The target is a DUF1016 N-terminal domain-containing protein from Capnocytophaga.

Target sequence: MKKDTKPLNKNLLSELSVLIENGQQQIVYYANSTLTLVFWQVGKRINEDVLNNERATYGKRIVPMIANELESKYGRNFTEKNIRRMMQFAEVFPDFQIVVPLSRQLSSSSIW

Starting minibinder sequence: DIAEAIRAVESQLRIVNRKIREVQRRMAEREEEEEEEEEEEEDEDEEDADADDKFLLRMSNALKSALQRRLRALRAAQ

Predicted starting complex, target first:
């Protein structure tokens, strides 16, 4: 049996690195895309709940309560500050069709 | 129809650009008020408003870039 002393092919390493890095970028891209749409939907649903309640102080009371529950369950993405940002995002851009391109193009941005 | 899609994206870009200008105007107006009130401390509500506007501007600029990329792709396919 021949001893295999052939040195590691640098082109092979380069090709493997590209495959791995492209896959990692795709995972980050899909995660950011999914989170952006989820956060928009969370904000939209909270805005609808606040609108459907006729008392003026409801939103000031309920938003901190929602944030407390969601942050406890799902972590630091759901602080009251981020919840209010999700609500503002959905209020300023209420048309889903405007938002969809963002979810497909956030490959390297840390917006949240 | 590619031409129809191009017009839709152009309309969406006009909406996004208008929102960017509104946010920038609001931020500039707040800075002018702060200069007139230099002797008074800013409260937490004003700091939150600045942070919220900066976030909204980041989001709106990202959306503008995404729409511009889509527009370029549509025009190339025309």
């Amino acid at each position: 049996m021949k001893k295999d002393t052939k040195p590691l092919n640098k082109n092979l390493l380069s090709e493997l690195s590209v495959l791995i890095e492209n896959g990692q970028q795709q995972i980050v891209y899909y995660a950011n895309s999914t989170l952006t749409l989820v956060f928009w939907q969370v904000g939209k649903r909270i805005n609808e709940d606040v609108l459907n309640n006729e008392r003026a102080t409801y939103g000031k009371r309920i938003v901190p309560m929602i944030a407390n529950e969601l942050e406890s369950k799902y972590g630091r993405n759901f602080t009251e500050k981020n919840i209010r940002r999700m609500m503002q995002f959905a209020e300023v851009f209420p048309d889903f069709q405007i938002v969809v391109p963002l979810s497909r193009q956030l490959s390297s941005s840390s917006i949240w | 129809d590619i031409a129809e899609a191009i017009r839709a994206v152009e309309s969406q870009l006009r909406i996004v650009n208008r929102k960017i200008r509104e946010v920038q105007r609001r931020m500039a107006e707040r800075e002018e008020e702060e200069e007139e009130e230099e002797e008074e401390e800013e409260d937490e509500d004003e700091e939150d408003a600045d942070a919220d506007d900066k976030f909204l501007l980041r989001m709106s600029n990202a959306l503008k870039s995404a729409l511009q990329r889509r527009l370029r792709a549509l025009r190339a396919a025309q």

All the structures here are computed, and every shift in binding is a prediction, not a measurement.

Q: With the starting design as the parent, what does p.Met59Phe do in the binder's second helix?

A: Predicted binding is greatly reduced, and the parent is kept. Met59 lies among the target's Phe89, Leu102, Ile111 and Trp112, while the phenylalanine design cannot be placed on the target with confidence. Both side chains are hydrophobic, but methionine can bend around its neighbours, and a broad, rigid ring may not fit the same space.

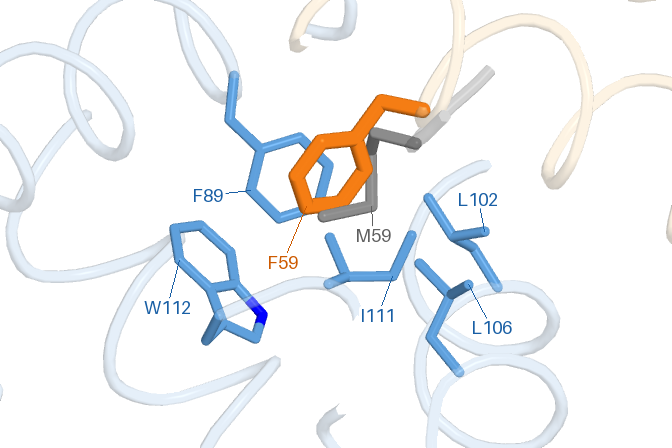
The change p.Met59Phe near the target's Phe89, Leu102, Ile111 and Trp112, with the old side chain in gray, the new one in orange and target residues in blue. The close-ups each come from a single predicted structure, whose polar contacts are dashed; the text follows the consensus of the predictions, so the two can differ.

Q: How does a design with p.Phe55Asp and p.Leu67Phe, both in the second helix, fare?

A: It shows a large reduction in predicted binding and is set aside. In the parent, Phe55 rests against the target's Arg85 and Trp112, and Leu67 touches its Pro101. Aspartate could in principle pair with arginine, but it gives up the ring's wide nonpolar face, while phenylalanine at 67 adds bulk. No reliable complex emerges, and either change could be responsible.

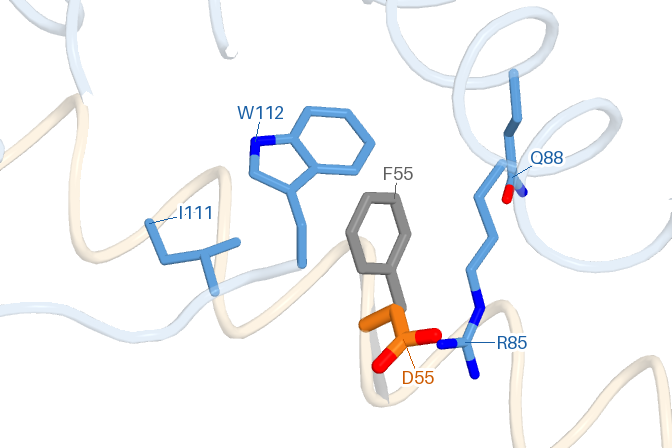
The change p.Phe55Asp, with the variant laid onto the earlier design's pose, beside the target's Arg85, Gln88, Ile111 and Trp112.

Q: What follows from p.Ile15Ala in the first helix together with p.Leu56Ile in the second?

A: Predicted binding is reduced, so the parent stays. The binder's Ile15 meets the target's Ile98, and Leu56 lies against its Gln88 and Val92. Alanine removes most of a hydrophobic side chain, whereas isoleucine keeps leucine's size and moves the branch nearer the backbone. Lost contact with Ile98 is a plausible cost, but the new placement is uncertain and the changes are not tested apart.

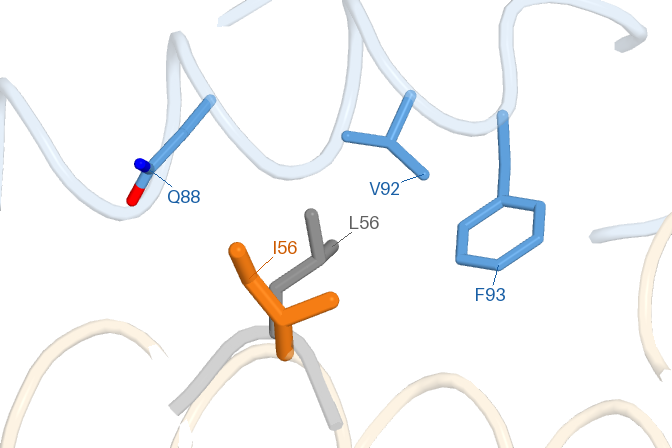
The change p.Leu56Ile beside the target's Gln88, Val92 and Phe93.

Q: What happens when p.Asp52Asn is combined with p.Leu63Phe?

A: This pair also reduces predicted binding and is dropped. On the parent's second helix, Asp52 forms a salt bridge with the target's Arg85, and Leu63 nestles among its Phe93, Ile98, Val99 and Leu102. Asparagine removes the charge needed for the bridge, and phenylalanine may crowd the hydrophobic cluster. With no dependable model of the complex, both explanations remain open.

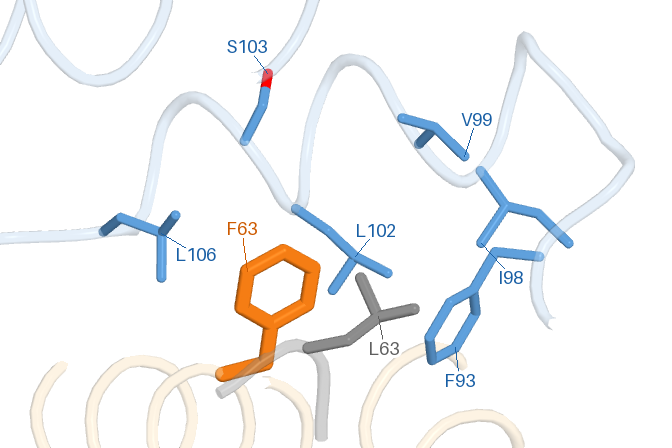
The change p.Leu63Phe among the target's Phe93, Ile98, Val99 and Leu102.

Q: What is the effect of p.Ser60Met alone?

A: The result is reduced predicted binding, and the parent is retained. The binder's small Ser60 sits against Phe93, in a loop of the target. Methionine is often a good partner for an aromatic ring, yet this design finds no convincing position on the target. There may be too little room for a long side chain here.

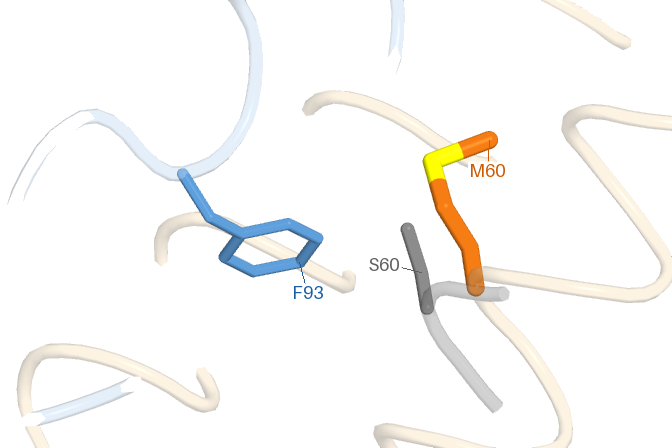
The change p.Ser60Met next to the target's Phe93.

Q: How do p.Val16Glu and p.Phe55Asn, one in each helix, affect the design?

A: Predicted binding is sharply reduced, and neither change is kept. The parent's Val16 touches the target's Phe93, and Phe55 covers part of its Arg85 and Trp112. Both replacements are polar, and glutamate would bring a charge up to a nonpolar ring. The loss of hydrophobic contact could explain why the complex becomes uncertain, though the share of each change is unknown.

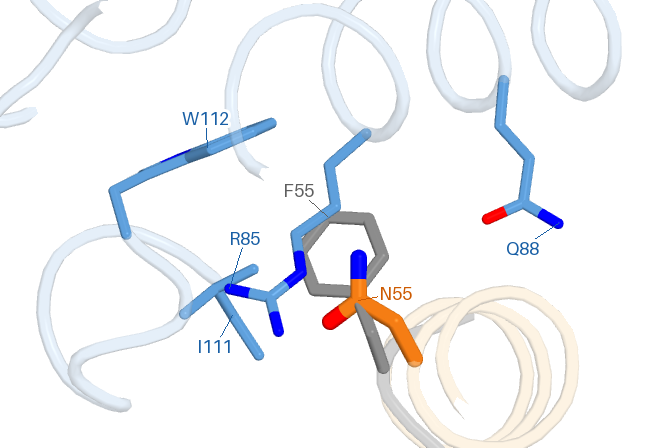
The change p.Phe55Asn near the target's Arg85, Gln88, Ile111 and Trp112.

Q: What comes of p.Gln12His and p.Lys19His, both in the first helix?

A: Together they greatly reduce predicted binding, leaving the parent in place. The binder's Gln12 leans on the target's Ile98, and Lys19 lies along its Val92 and Phe93. Although these side chains have polar tips, their flexible carbon stems can cover hydrophobic surface. A compact histidine ring may do that poorly at one or both sites, but there is no trustworthy arrangement to check.

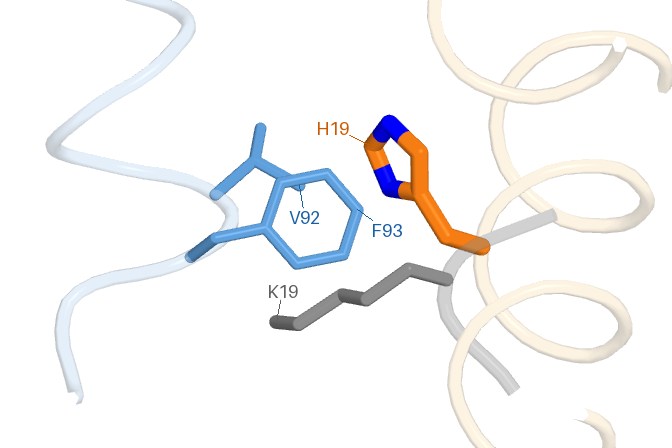
The change p.Lys19His beside the target's Val92 and Phe93.

Q: Where does pairing p.Phe55Thr with p.Arg58Gln lead?

A: It leads to much reduced predicted binding, and the design is discarded. The binder's Arg58 sits near the target's Arg85, so a neutral glutamine should ease the repulsion between them. Threonine, however, offers far less surface than Phe55 does to the target's Arg85 and Trp112. The binding geometry is unresolved. Suspicion falls on position 55, although every change there so far has come with another.

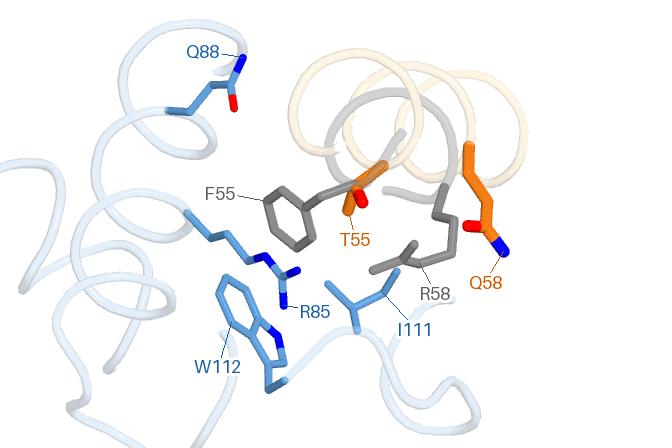
The changes p.Phe55Thr and p.Arg58Gln near the target's Arg85, Gln88, Ile111 and Trp112.

Q: What does the combination of p.Gln12Arg and p.Leu56Ile do?

A: Predicted binding is improved, and this design becomes the parent. The binder's Arg12 keeps the contact with the target's Ile98 and also reaches Gln97, while Ile56 meets Gln88 and Val92 just as leucine did. Elsewhere, the binder's Asp52 now touches the target's Gln88, and Arg58 makes a hydrogen bond to the backbone of its Ile111. Arginine's greater reach may help, though its effect is not isolated. Isoleucine at 56 is evidently tolerated here, which hints that p.Ile15Ala was the costly change in the earlier pairing.

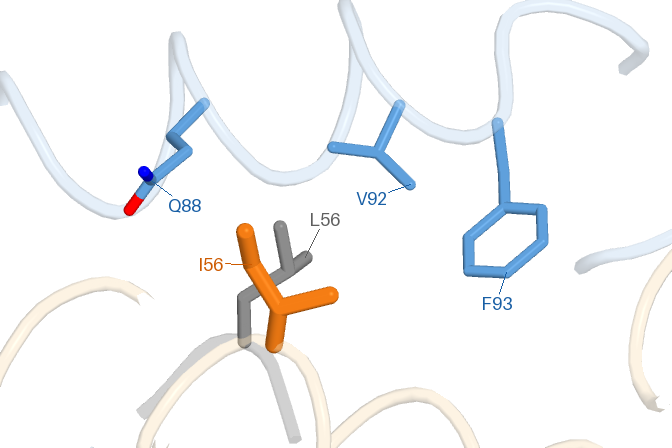
The change p.Leu56Ile with the target's Gln88, Val92 and Phe93.

Q: On this parent, what is the result of p.Ala66Val?

A: Predicted binding is heavily reduced, so alanine stays. Ala66, toward the far end of the binder's second helix, lies against the target's Pro101, and the valine design cannot be positioned reliably. Two extra methyl groups may be too much where the helix approaches the proline. Valine is also less suited to helices than alanine.

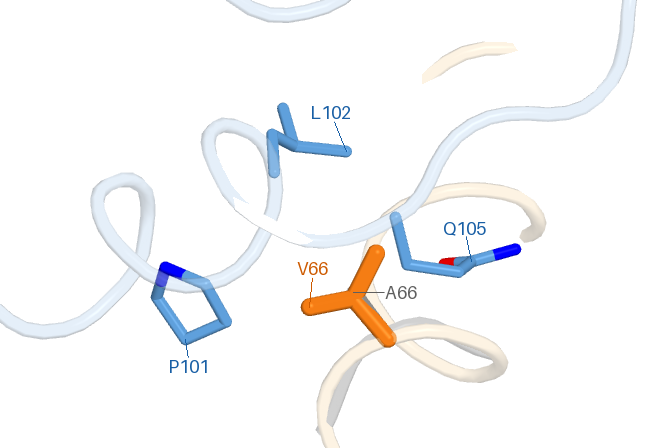
The change p.Ala66Val, with the variant laid onto the earlier design's pose, beside the target's Pro101, Leu102 and Gln105.

Q: How does the parent respond to p.Phe55Leu with p.Arg69Gln?

A: There is a large reduction in predicted binding, and both changes are left behind. In this parent, Phe55 contacts the target's Arg85, Gln88, Phe89 and Trp112, and Arg69 lies against its Gln105. Leucine is hydrophobic but may lack the ring's reach, and glutamine is shorter than arginine and uncharged. The modelled complex is too uncertain to show which matters.

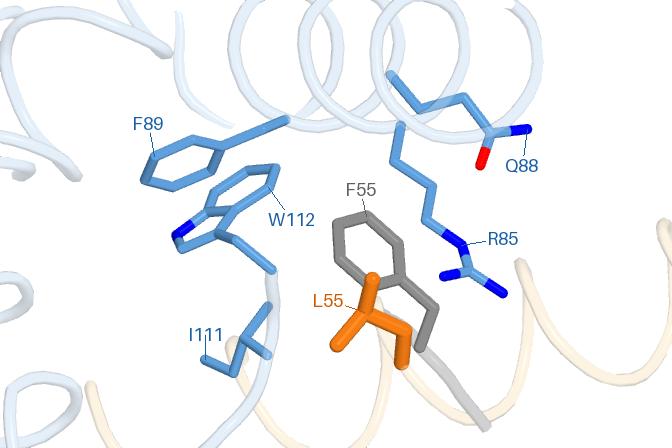
The change p.Phe55Leu among the target's Arg85, Gln88, Phe89, Ile111 and Trp112.

Q: What does p.Ala62Val do in the second helix?

A: It greatly improves predicted binding, giving a new parent. Ala62 touches the target's Ile111, but with valine the binder shifts, and Val62 rests on the target's helical residues Asn32 and Thr36. The binder's Asp48 gains a salt bridge with Lys81, and Phe55 leaves Trp112 and picks up Phe39 and Met86. The binder's Asp52 loses its contact with Gln88, and Ile56 loses Val92.

The larger side chain seems to favor a different seating of the whole helix, so the benefit probably extends beyond valine's own contacts. The same substitution has the opposite outcome at position 66, a reminder that the surroundings decide what extra bulk does.

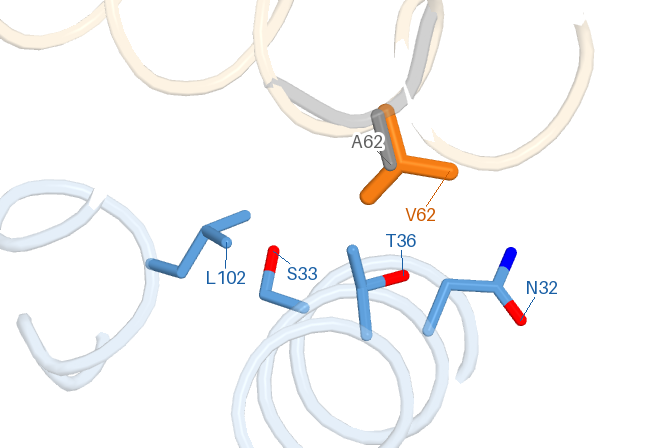
The change p.Ala62Val, with the old binder laid onto the new pose, near the target's Asn32, Ser33, Thr36 and Leu102.

Q: With the binder in this position, what is the effect of p.Phe55Met?

A: Predicted binding is essentially unchanged, and the parent keeps its phenylalanine. The ring contacts the target's Phe39, Arg85 and Met86. Methionine holds on to Phe39 and Arg85 and trades Met86 for Asn82, while the binder's Asp52 adds close contact with Arg85. An aromatic ring is therefore not required in this arrangement, and a long, flexible hydrophobic chain appears to fill the site about as well.

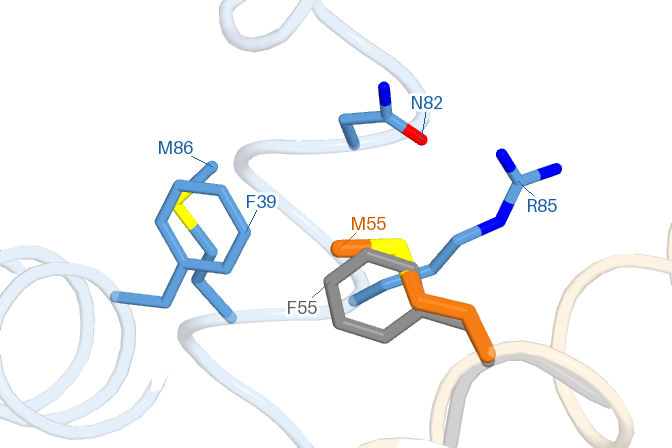
The change p.Phe55Met among the target's Phe39, Asn82, Arg85 and Met86.

Q: What happens with p.Ile56Leu, which restores the starting residue, alongside p.Met59Asn?

A: The pair improves predicted binding and is carried forward as the parent. The binder's Ile56 touches the target's Gln88 and Phe89, whereas Leu56 meets Phe89 and Val92. Met59 lies against the target's Thr36, Phe39 and Phe89. Asn59 gives up Phe39, keeps the others and forms a hydrogen bond to Thr36. On the first helix, Ile15 gains the target's Phe93 and Val16 gains its Ile98.

Since the shift, position 59 faces a threonine hydroxyl, which a small amide can pair with. That bond and the fit of Leu56 may both contribute, and neither can be credited alone.

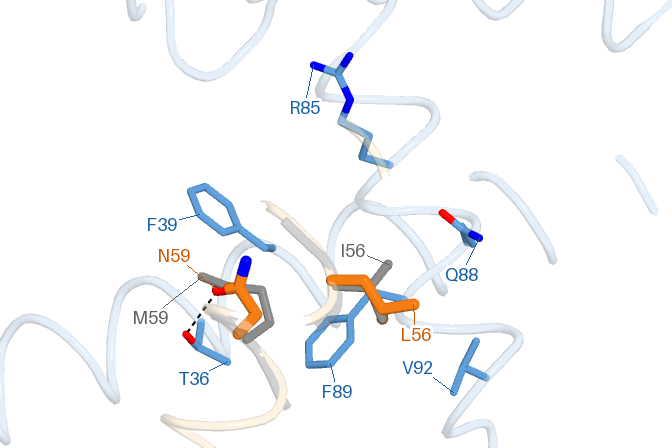
The changes p.Met59Asn and p.Ile56Leu near the target's Thr36, Phe39, Gln88, Phe89 and Val92.

Q: What does p.Phe55Thr do on its own?

A: Predicted binding is greatly reduced, and the parent stands. Phe55 spans the target's Phe39, Arg85 and Met86, and with threonine there is no credible model of the complex. This time the loss belongs to position 55 alone. Given that methionine is tolerated, the likely need is for length and nonpolar surface, which would also fit the earlier designs carrying aspartate, asparagine, threonine or the shorter leucine.

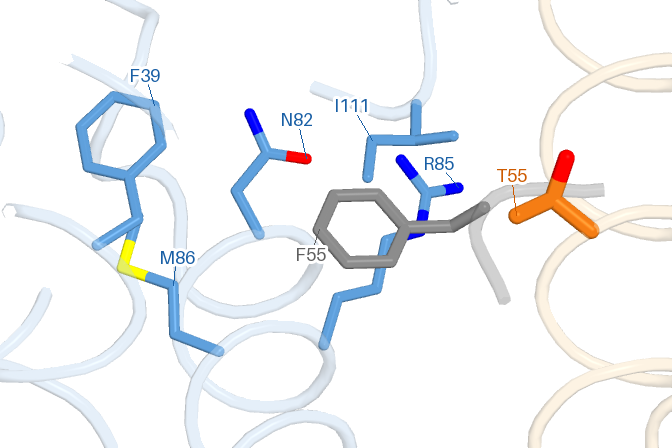
The change p.Phe55Thr beside the target's Phe39, Asn82, Arg85 and Met86.

Q: How does a design carrying p.Ser60Tyr and p.Arg69Gln compare with the parent?

A: Its predicted binding is much reduced, so it is not adopted. The parent's Ser60 still touches the target's Phe93, and Arg69 now makes a hydrogen bond to its Gln26. Tyrosine may overfill position 60, as methionine seems to, and glutamine may be too short to reach Gln26. The placement is again unreliable, and the two effects cannot be separated.

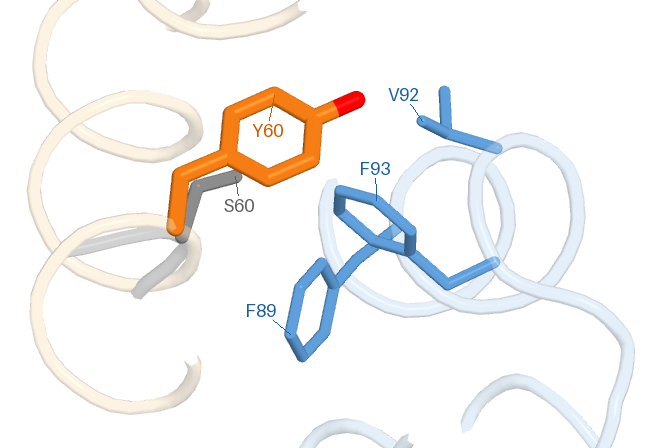
The change p.Ser60Tyr, with the variant laid onto the earlier design's pose, near the target's Phe89, Val92 and Phe93.

The best design overall differs from the start by p.Gln12Arg, p.Met59Asn and p.Ala62Val, with position 56 back at leucine. Its predicted binding is greatly improved over the starting design, and its interface is modelled with confidence.

Final sequence: DIAEAIRAVESRLRIVNRKIREVQRRMAEREEEEEEEEEEEEDEDEEDADADDKFLLRNSNVLKSALQRRLRALRAAQ

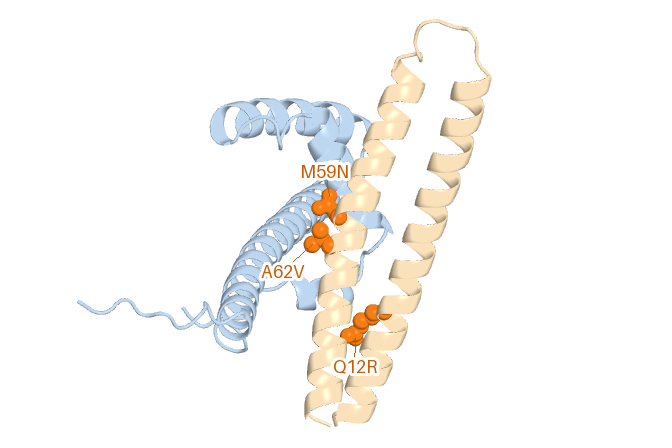
The whole final complex, with the target in pale blue, the binder in pale orange and the side chains that differ from the start as orange spheres.

Against this target, the predictions favor a binder that covers the hydrophobic surface around the target's Phe89, Val92, Phe93, Ile98, Val99, Pro101 and Leu102. The binder's Ile15, Val16, Leu56, Leu63 and Leu67 supply aliphatic side chains for this, with the long Arg12 and Lys19 lying alongside. Position 55 calls for a large hydrophobic residue, phenylalanine or methionine, against the target's Phe39 and Arg85. Valine at 62, facing the target's Asn32 and Thr36, brings the clearest single gain, and in that arrangement asparagine at 59 can hydrogen bond to Thr36. The binder's Asp48 and Asp52 complement the target's Lys81 and Arg85, and Arg69 reaches its Gln26, although none of these polar contacts is tested alone.

The predictions argue against a short polar residue at 55, against enlarging Ser60 or Ala66, and against phenylalanine at 59, at least in the starting arrangement. With less certainty, because the changes come in pairs, they also discourage shrinking Ile15, putting a charge at 16, placing histidine at 12 and 19, using phenylalanine at 63 or 67, and removing the charge of Asp52 or Arg69.